Biochemist: The target is UPF0201 protein AKJ49_01185, from candidate division MSBL1.

Its sequence is: MKMEIKVKTKIHPSEDVEKVIESVENIFPSIDFNIDDDFLKGKSEELKSLENFRNKLGLQAIRDSARRELKKGSSRNKIRFSLNKQAAMVDKISFSHGETPLGPIRVSIESEDPEELINYLAPSKKEKSS

The starting minibinder is: NEEELKYLEKKFFDLMFEFKSNPKGSLEEFEKEFDEIATELAKFYLESDDEEFKKELLKLFDDMSKQEDEFIKEYEEKNQ

In silico complex, binder last:
């Protein structure tokens, strides 16, 4: 399954830089993140970079919410969604909607088959048994 | 501590009550309010040195996340 993930979040002046780094590393530990101006950015072409994210969706029992968010953010060759940065700081996935004061973690995934990738990340019990 | 935990529990209860009582309400508004509660919970966690309180916050977060997941599933089944 071929894909490229890009992860980006703004580091606001009032934020602890180490906590912002921890937020993205908690969710995507295999991605190397670098600071570019006031943004923390990372990317990967390896499907393994999504393994921790996938596992957390299962552990937190939020696969149905995740499928909705991933489908809502999907287009022909992209999946885009946002995560709550503060929840990520405490090692939890929560999808972000709208305008938070310190901004979200923004995720963009390029994929030739977004539906196949969504099914990999957030499998449903019915699809697994069928 | 106890007061902060009860505050979050009440806020989440009020959110669920409001949106379950009005099933045609905007799912986007529900998700936005949930996002705000999650942010406050994380803030209390990060500011505390009380490990038992932090454990209770994460348990509450998991409970809230599971209930949100079930609510969104039910909402979509009713409003498709």
């Amino acid at each position: 399954m071929k894909m490229e993930i890009k992860v980006k979040t703004k580091i606001h002046p009032s934020e602890d830089v180490e906590k912002v780094i921890e937020s993205v590393e908690n969710i995507f530990p295999s991605i190397d993140f670098n600071i570019d101006d006031d943004f923390l950015k990372g990317k990967s072409e390896e499907l393994k970079s999504l393994e921790n994210f996938r596992n957390k969706l299962g552990l937190q029992a939020i696969r149905d919410s995740a499928r909705r968010e991933l489908k809502k953010g999907s287009s022909r060759n992209k999946i885009r969604f946002s995560l709550n940065k503060q929840a990520a700081m405490v090692d939890k996935i929560s999808f972000s909607h709208g305008e938070t004061p310190l901004g979200p973690i923004r995720v963009s995934i390029e994929s030739e088959d977004p539906e196949e990738l969504i099914n990999y990340l957030a499998p449903s019990k019915k699809e697994k048994s069928s | 501590n106890e007061e902060e935990l009860k505050y979050l529990e009440k806020k989440f209860f009020d959110l669920m009550f409001e949106f379950k009582s009005n099933p045609k309400g905007s799912l986007e508004e529900f998700e936005k309010e949930f996002d705000e509660i999650a942010t406050e919970l994380a803030k209390f966690y990060l500011e505390s040195d009380d490990e038992e309180f932090k454990k209770e916050l994460l348990k509450l977060f998991d409970d809230m996340s599971k209930q949100e997941d079930e609510f969104i599933k039910e909402y979509e089944e009713k409003n498709q």

Structural biologist: All the structures and binding outcomes we discuss are computed rather than measured.

Biochemist: The binder's Glu28, in helix 2, has no steady target contact. Which way does Glu28 to Asp shift affinity?

Structural biologist: Neither way; predicted affinity is about unchanged, so the parent stays. Asp28 forms salt bridges with the target's Arg68 and Lys72. The binder's Glu31 already pairs with both, which may make them redundant.

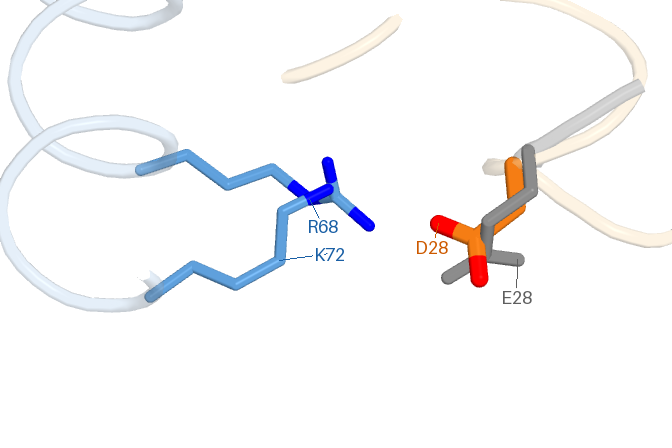
Glu28 to Asp beside target Arg68 and Lys72, with the old side chain gray, the new one orange and target residues blue. Throughout, dashed lines are the polar contacts of just the one model drawn; the text counts only contacts that most of the models share.

Biochemist: The binder's Phe34, in helix 2, grazes target Ser94, while Asp62, in helix 3, salt-bridges target Lys92. Is a mutant with Phe34 to Val and Asp62 to Ser worse than the parent?

Structural biologist: Yes, it is predicted to be far worse, with no reliable bound arrangement. Losing the charge pair or the aromatic bulk could be responsible.

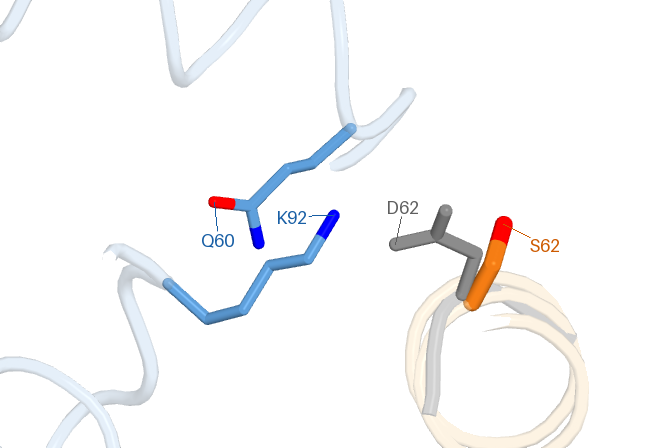
Asp62 to Ser, overlaid on the parent's pose, with target Gln60 and Lys92.

Biochemist: Lys73, in binder helix 3, rests against target Asp64. Would Lys73 to Asn make a stronger or weaker candidate?

Structural biologist: Neither; it is modelled as equivalent and isn't kept. Asn73 still touches Asp64, suggesting that the lysine's charge contributes little.

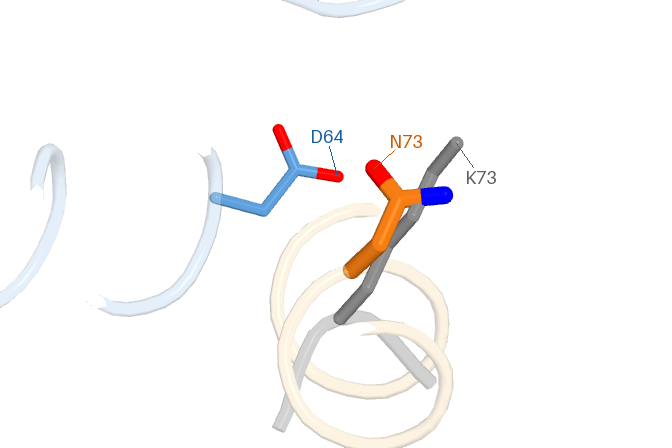
Lys73 to Asn beside target Asp64.

Biochemist: Asp35, in binder helix 2, hydrogen-bonds to the target's Asn84, Ser96 and His97 backbone. Leu58, in helix 3, contacts target Val90 and Lys92. Is Asp35 to Glu with Leu58 to Phe a gain or a loss?

Structural biologist: A wash, by prediction, so the parent stands. Glu35 keeps those partners and reaches target Thr100, though its backbone bond to Asn84 goes. Phe58 touches what leucine does, so both sites seem to accommodate larger side chains.

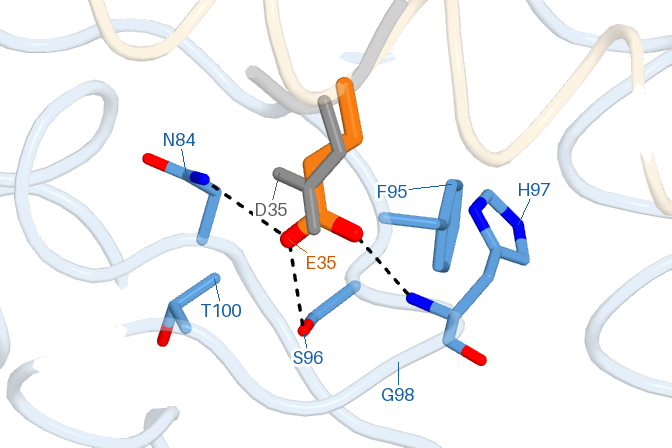
Asp35 to Glu with target Asn84, Ser96, His97 and Thr100.

Biochemist: Ala42, in binder helix 2, meets target Gln86 and Val90. Phe61, in helix 3, lies against target Ala87, Lys92 and Ser94. Do Ala42 to Pro and Phe61 to Ser push affinity up or down?

Structural biologist: Sharply down in the prediction, and no convincing complex emerges. Proline may distort the helix, and serine gives up a broad nonpolar surface; either could suffice.

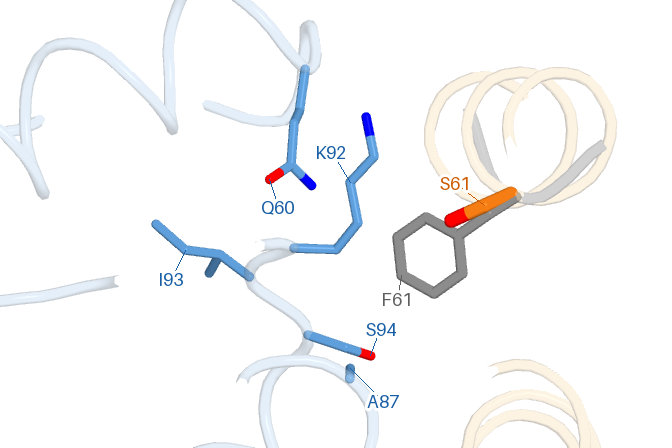
Phe61 to Ser, overlaid on the parent's pose, with target Ala87, Lys92 and Ser94.

Biochemist: Is Ala42 to Phe alone, at that same contact with target Gln86 and Val90, likely to hurt?

Structural biologist: No, it is predicted to help, and this mutant becomes the parent. Phe42 keeps both contacts and adds target Ala87 and Lys92, although the binder's Phe61 loses touch with Ala87. The ring probably fills space that alanine leaves empty.

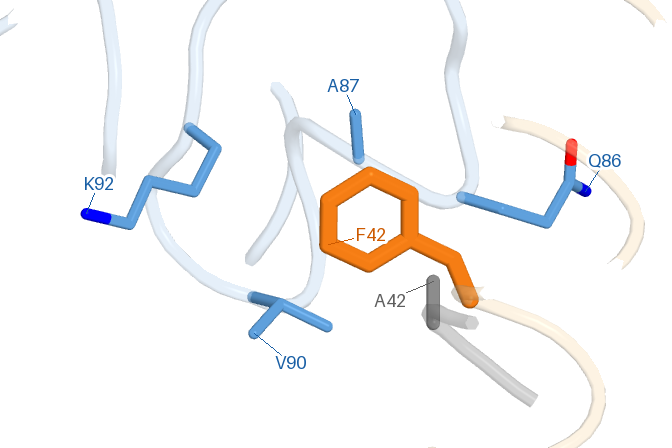
Ala42 to Phe among target Gln86, Ala87, Val90 and Lys92.

Biochemist: One helical turn from that ring, the binder's Leu46 touches target Gln86, Met89 and Val90. Which way does affinity move with Phe42 to Tyr and Leu46 to Val?

Structural biologist: Steeply downward, as computed, leaving the binder's placement uncertain. Burying tyrosine's hydroxyl may be costly, while valine is shorter than leucine and less suited to helices. Their effects can't be separated.

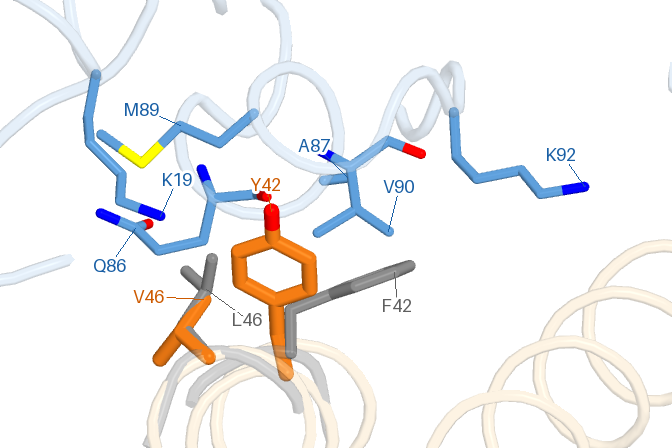
Phe42 to Tyr and Leu46 to Val, overlaid on the parent's pose, with target Gln86, Ala87, Met89, Val90 and Lys92.

Biochemist: Take the binder's Leu46 again, along with Lys66, which contacts target Ala61 from helix 3. Is Leu46 to Pro with Lys66 to Arg worse than the parent?

Structural biologist: Yes, predicted binding is worse. Pro46 loses leucine's contacts and only brushes target Lys19, while Arg66 hardly reaches Ala61. Lost packing and a disturbed helix are plausible causes.

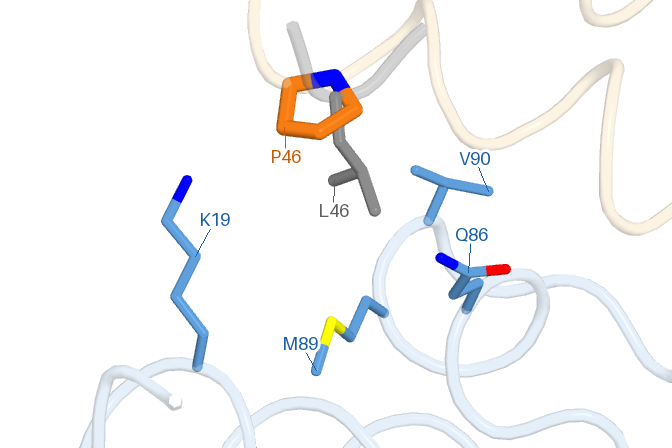
Leu46 to Pro with target Lys19, Gln86, Met89 and Val90.

Biochemist: In binder helix 2, Leu27 leans on target Arg68, and Phe34 skims target Ser94. Would Leu27 to Ile with Phe34 to Tyr be stronger or weaker?

Structural biologist: Much weaker, the prediction suggests, with no dependable docking position. Though conservative, these substitutions add branching near the backbone and a hydroxyl, either of which might upset close packing.

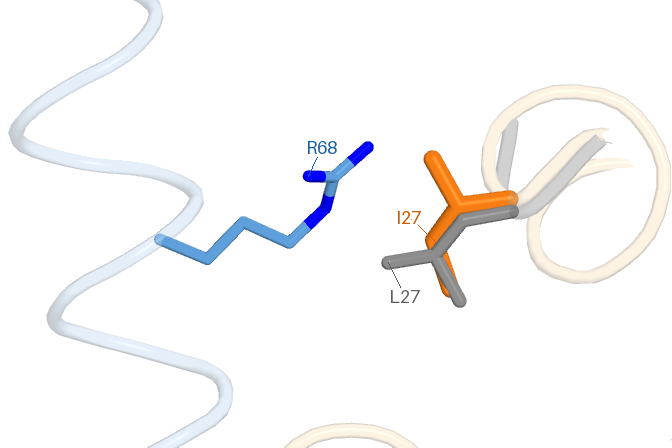
Leu27 to Ile, overlaid on the parent's pose, with target Arg68.

Biochemist: Asp69, in binder helix 3, touches target Ala61, Ile62 and Asp64, and hydrogen-bonds to the target's Ser65 side chain and the backbone from Arg63 through Ser65. The binder's Lys73 also touches Asp64. Is Asp69 to Ser with Lys73 to Arg a gain or a loss?

Structural biologist: A predicted gain, and both substitutions enter the parent. Ser69 keeps the Ile62 contact and the bonds to the backbone of Asp64 and Ser65, while Arg73 salt-bridges Asp64, despite lying near target Lys125. Replacing repulsion with attraction around Asp64 probably helps, though neither substitution can take sole credit.

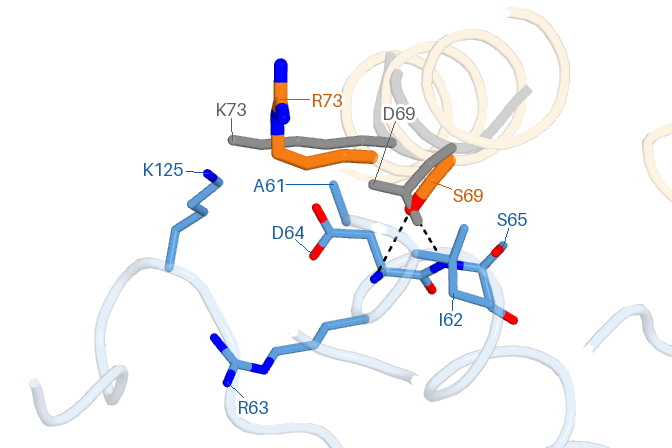
Asp69 to Ser and Lys73 to Arg with target Ile62, Asp64, Ser65 and Lys125.

Biochemist: The binder's Phe34 still grazes target Ser94, and Leu46 now contacts target Gln86 and Val90. Do Phe34 to Leu and Leu46 to Ile push affinity up or down?

Structural biologist: Far down, as modelled. Leu34 has no steady target contact, Ile46 keeps only Gln86, and the binder's Asp35 stops resting against target Ser96. Losing Val90 may matter, or Phe34 may support the binder's own fold.

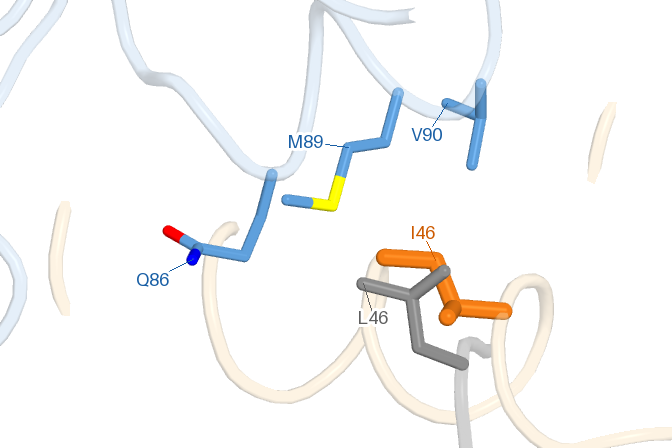
Leu46 to Ile with target Gln86, Met89 and Val90.

Biochemist: Ala38, in binder helix 2, just reaches target Ser94, and the binder's Asp62 pairs with target Lys92. Are Ala38 to Leu and Asp62 to Asn likely to hurt?

Structural biologist: Yes, predicted binding suffers badly. Leu38 still makes only glancing contact, and Asn62 holds Lys92 through a hydrogen bond instead of a salt bridge. The missing charge may be the cost, though leucine's bulk could contribute.

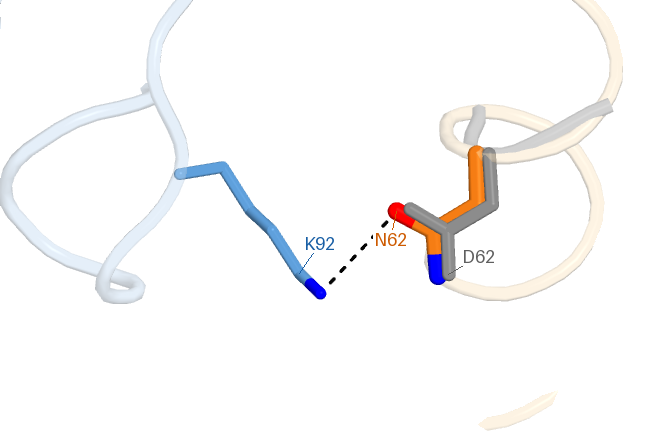
Asp62 to Asn beside target Lys92.

Biochemist: The binder's own Ser65, in helix 3, lightly touches target Gln60 and Ile62. Which way does Ser65 to Asn shift affinity?

Structural biologist: Downward; a large drop is predicted, with no well-defined complex. Such faint contacts don't explain it, but there may be room for only a small side chain.

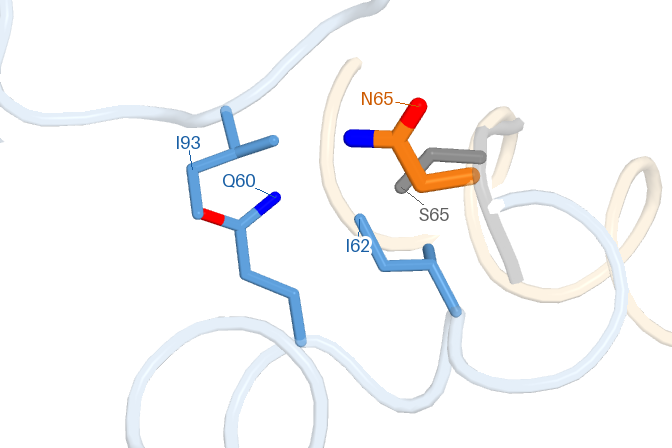
Binder Ser65 to Asn, overlaid on the parent's pose, with target Gln60, Ile62 and Ile93.

Biochemist: In binder helix 2, Phe30 has no steady target contact. Asp35 now touches target Ser96 and hydrogen-bonds to target Asn84 and the backbone of His97 and Gly98. Is Phe30 to Leu with Asp35 to Ser worse than the parent?

Structural biologist: No, it is predicted to bind better, and becomes the parent. Leu30 stays off the interface, while Ser35 rests against His97 and bonds to its backbone, giving up the other partners. The contacts don't explain the gain; easier burial of a neutral residue or better internal packing might.

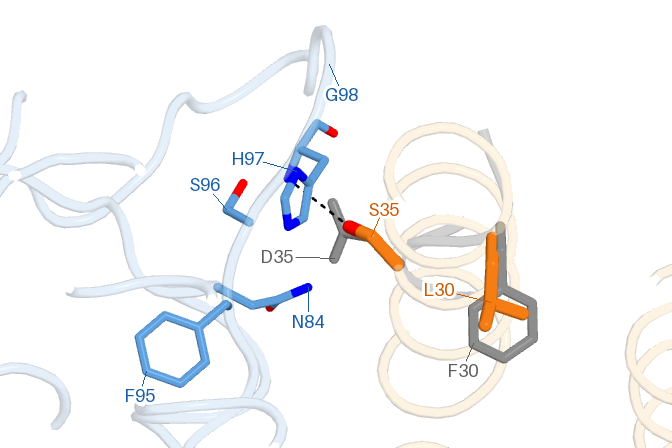
Asp35 to Ser and Phe30 to Leu with target Asn84, Ser96, His97 and Gly98.

Biochemist: Thr39, in binder helix 2, hydrogen-bonds to target Asn84. Would Thr39 to Asn be stronger or weaker?

Structural biologist: Neither; computed binding is comparable, so threonine stays. Asn39 also bonds to Asn84, apparently doing the same job.

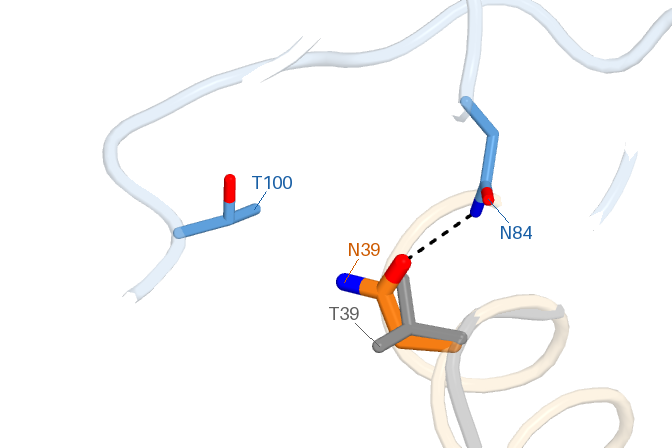
Thr39 to Asn with target Asn84 and Thr100.

Biochemist: Glu74, in binder helix 3, has no consistent target partner. Is Glu74 to Ile a gain or a loss?

Structural biologist: Neither, by prediction, and it isn't kept. Ile74 doesn't engage the target either, which probably explains the indifference.

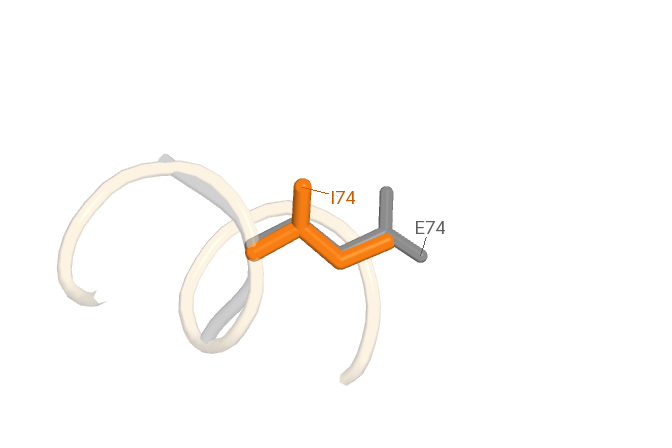
Glu74 to Ile, with no target residue close enough to draw.

Biochemist: Which design comes out best overall?

Structural biologist: The one carrying Phe30 to Leu, Asp35 to Ser, Ala42 to Phe, Asp69 to Ser and Lys73 to Arg. It is predicted to bind far better than the starting design, with a confidently modelled interface.

Its sequence is: NEEELKYLEKKFFDLMFEFKSNPKGSLEELEKEFSEIATELFKFYLESDDEEFKKELLKLFDDMSKQESEFIREYEEKNQ

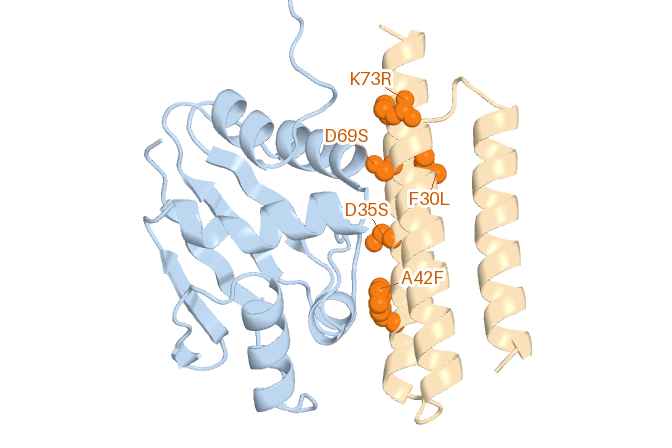
The whole final complex, with the target pale blue, the binder pale orange and side chains that differ from the start as orange spheres.

Biochemist: What does this target want from a binder?

Structural biologist: The predictions favor nonpolar packing around the target's Gln86, Ala87, Val90 and Lys92. The binder's Phe42 has the clearest support, accompanied by Tyr45, Leu46, Leu58 and Phe61. They also favor complementary charges: binder Glu31 against target Arg68 and Lys72, Glu76 against Arg68, Asp62 against Lys92, and Arg73 against Asp64. Small, neutral serines at binder positions 35 and 69 seem to suit the target's backbone, though each arrives with another substitution. At position 39, either threonine or asparagine supplies the hydrogen bond.

The predictions argue against enlarging the binder's Ser65 to asparagine. Less certainly, because the evidence comes from paired substitutions, they disfavor putting proline in helix 2, adding a hydroxyl to Phe42, neutralizing Asp62, or replacing Leu46, Phe61 or even Phe34, which scarcely meets the target.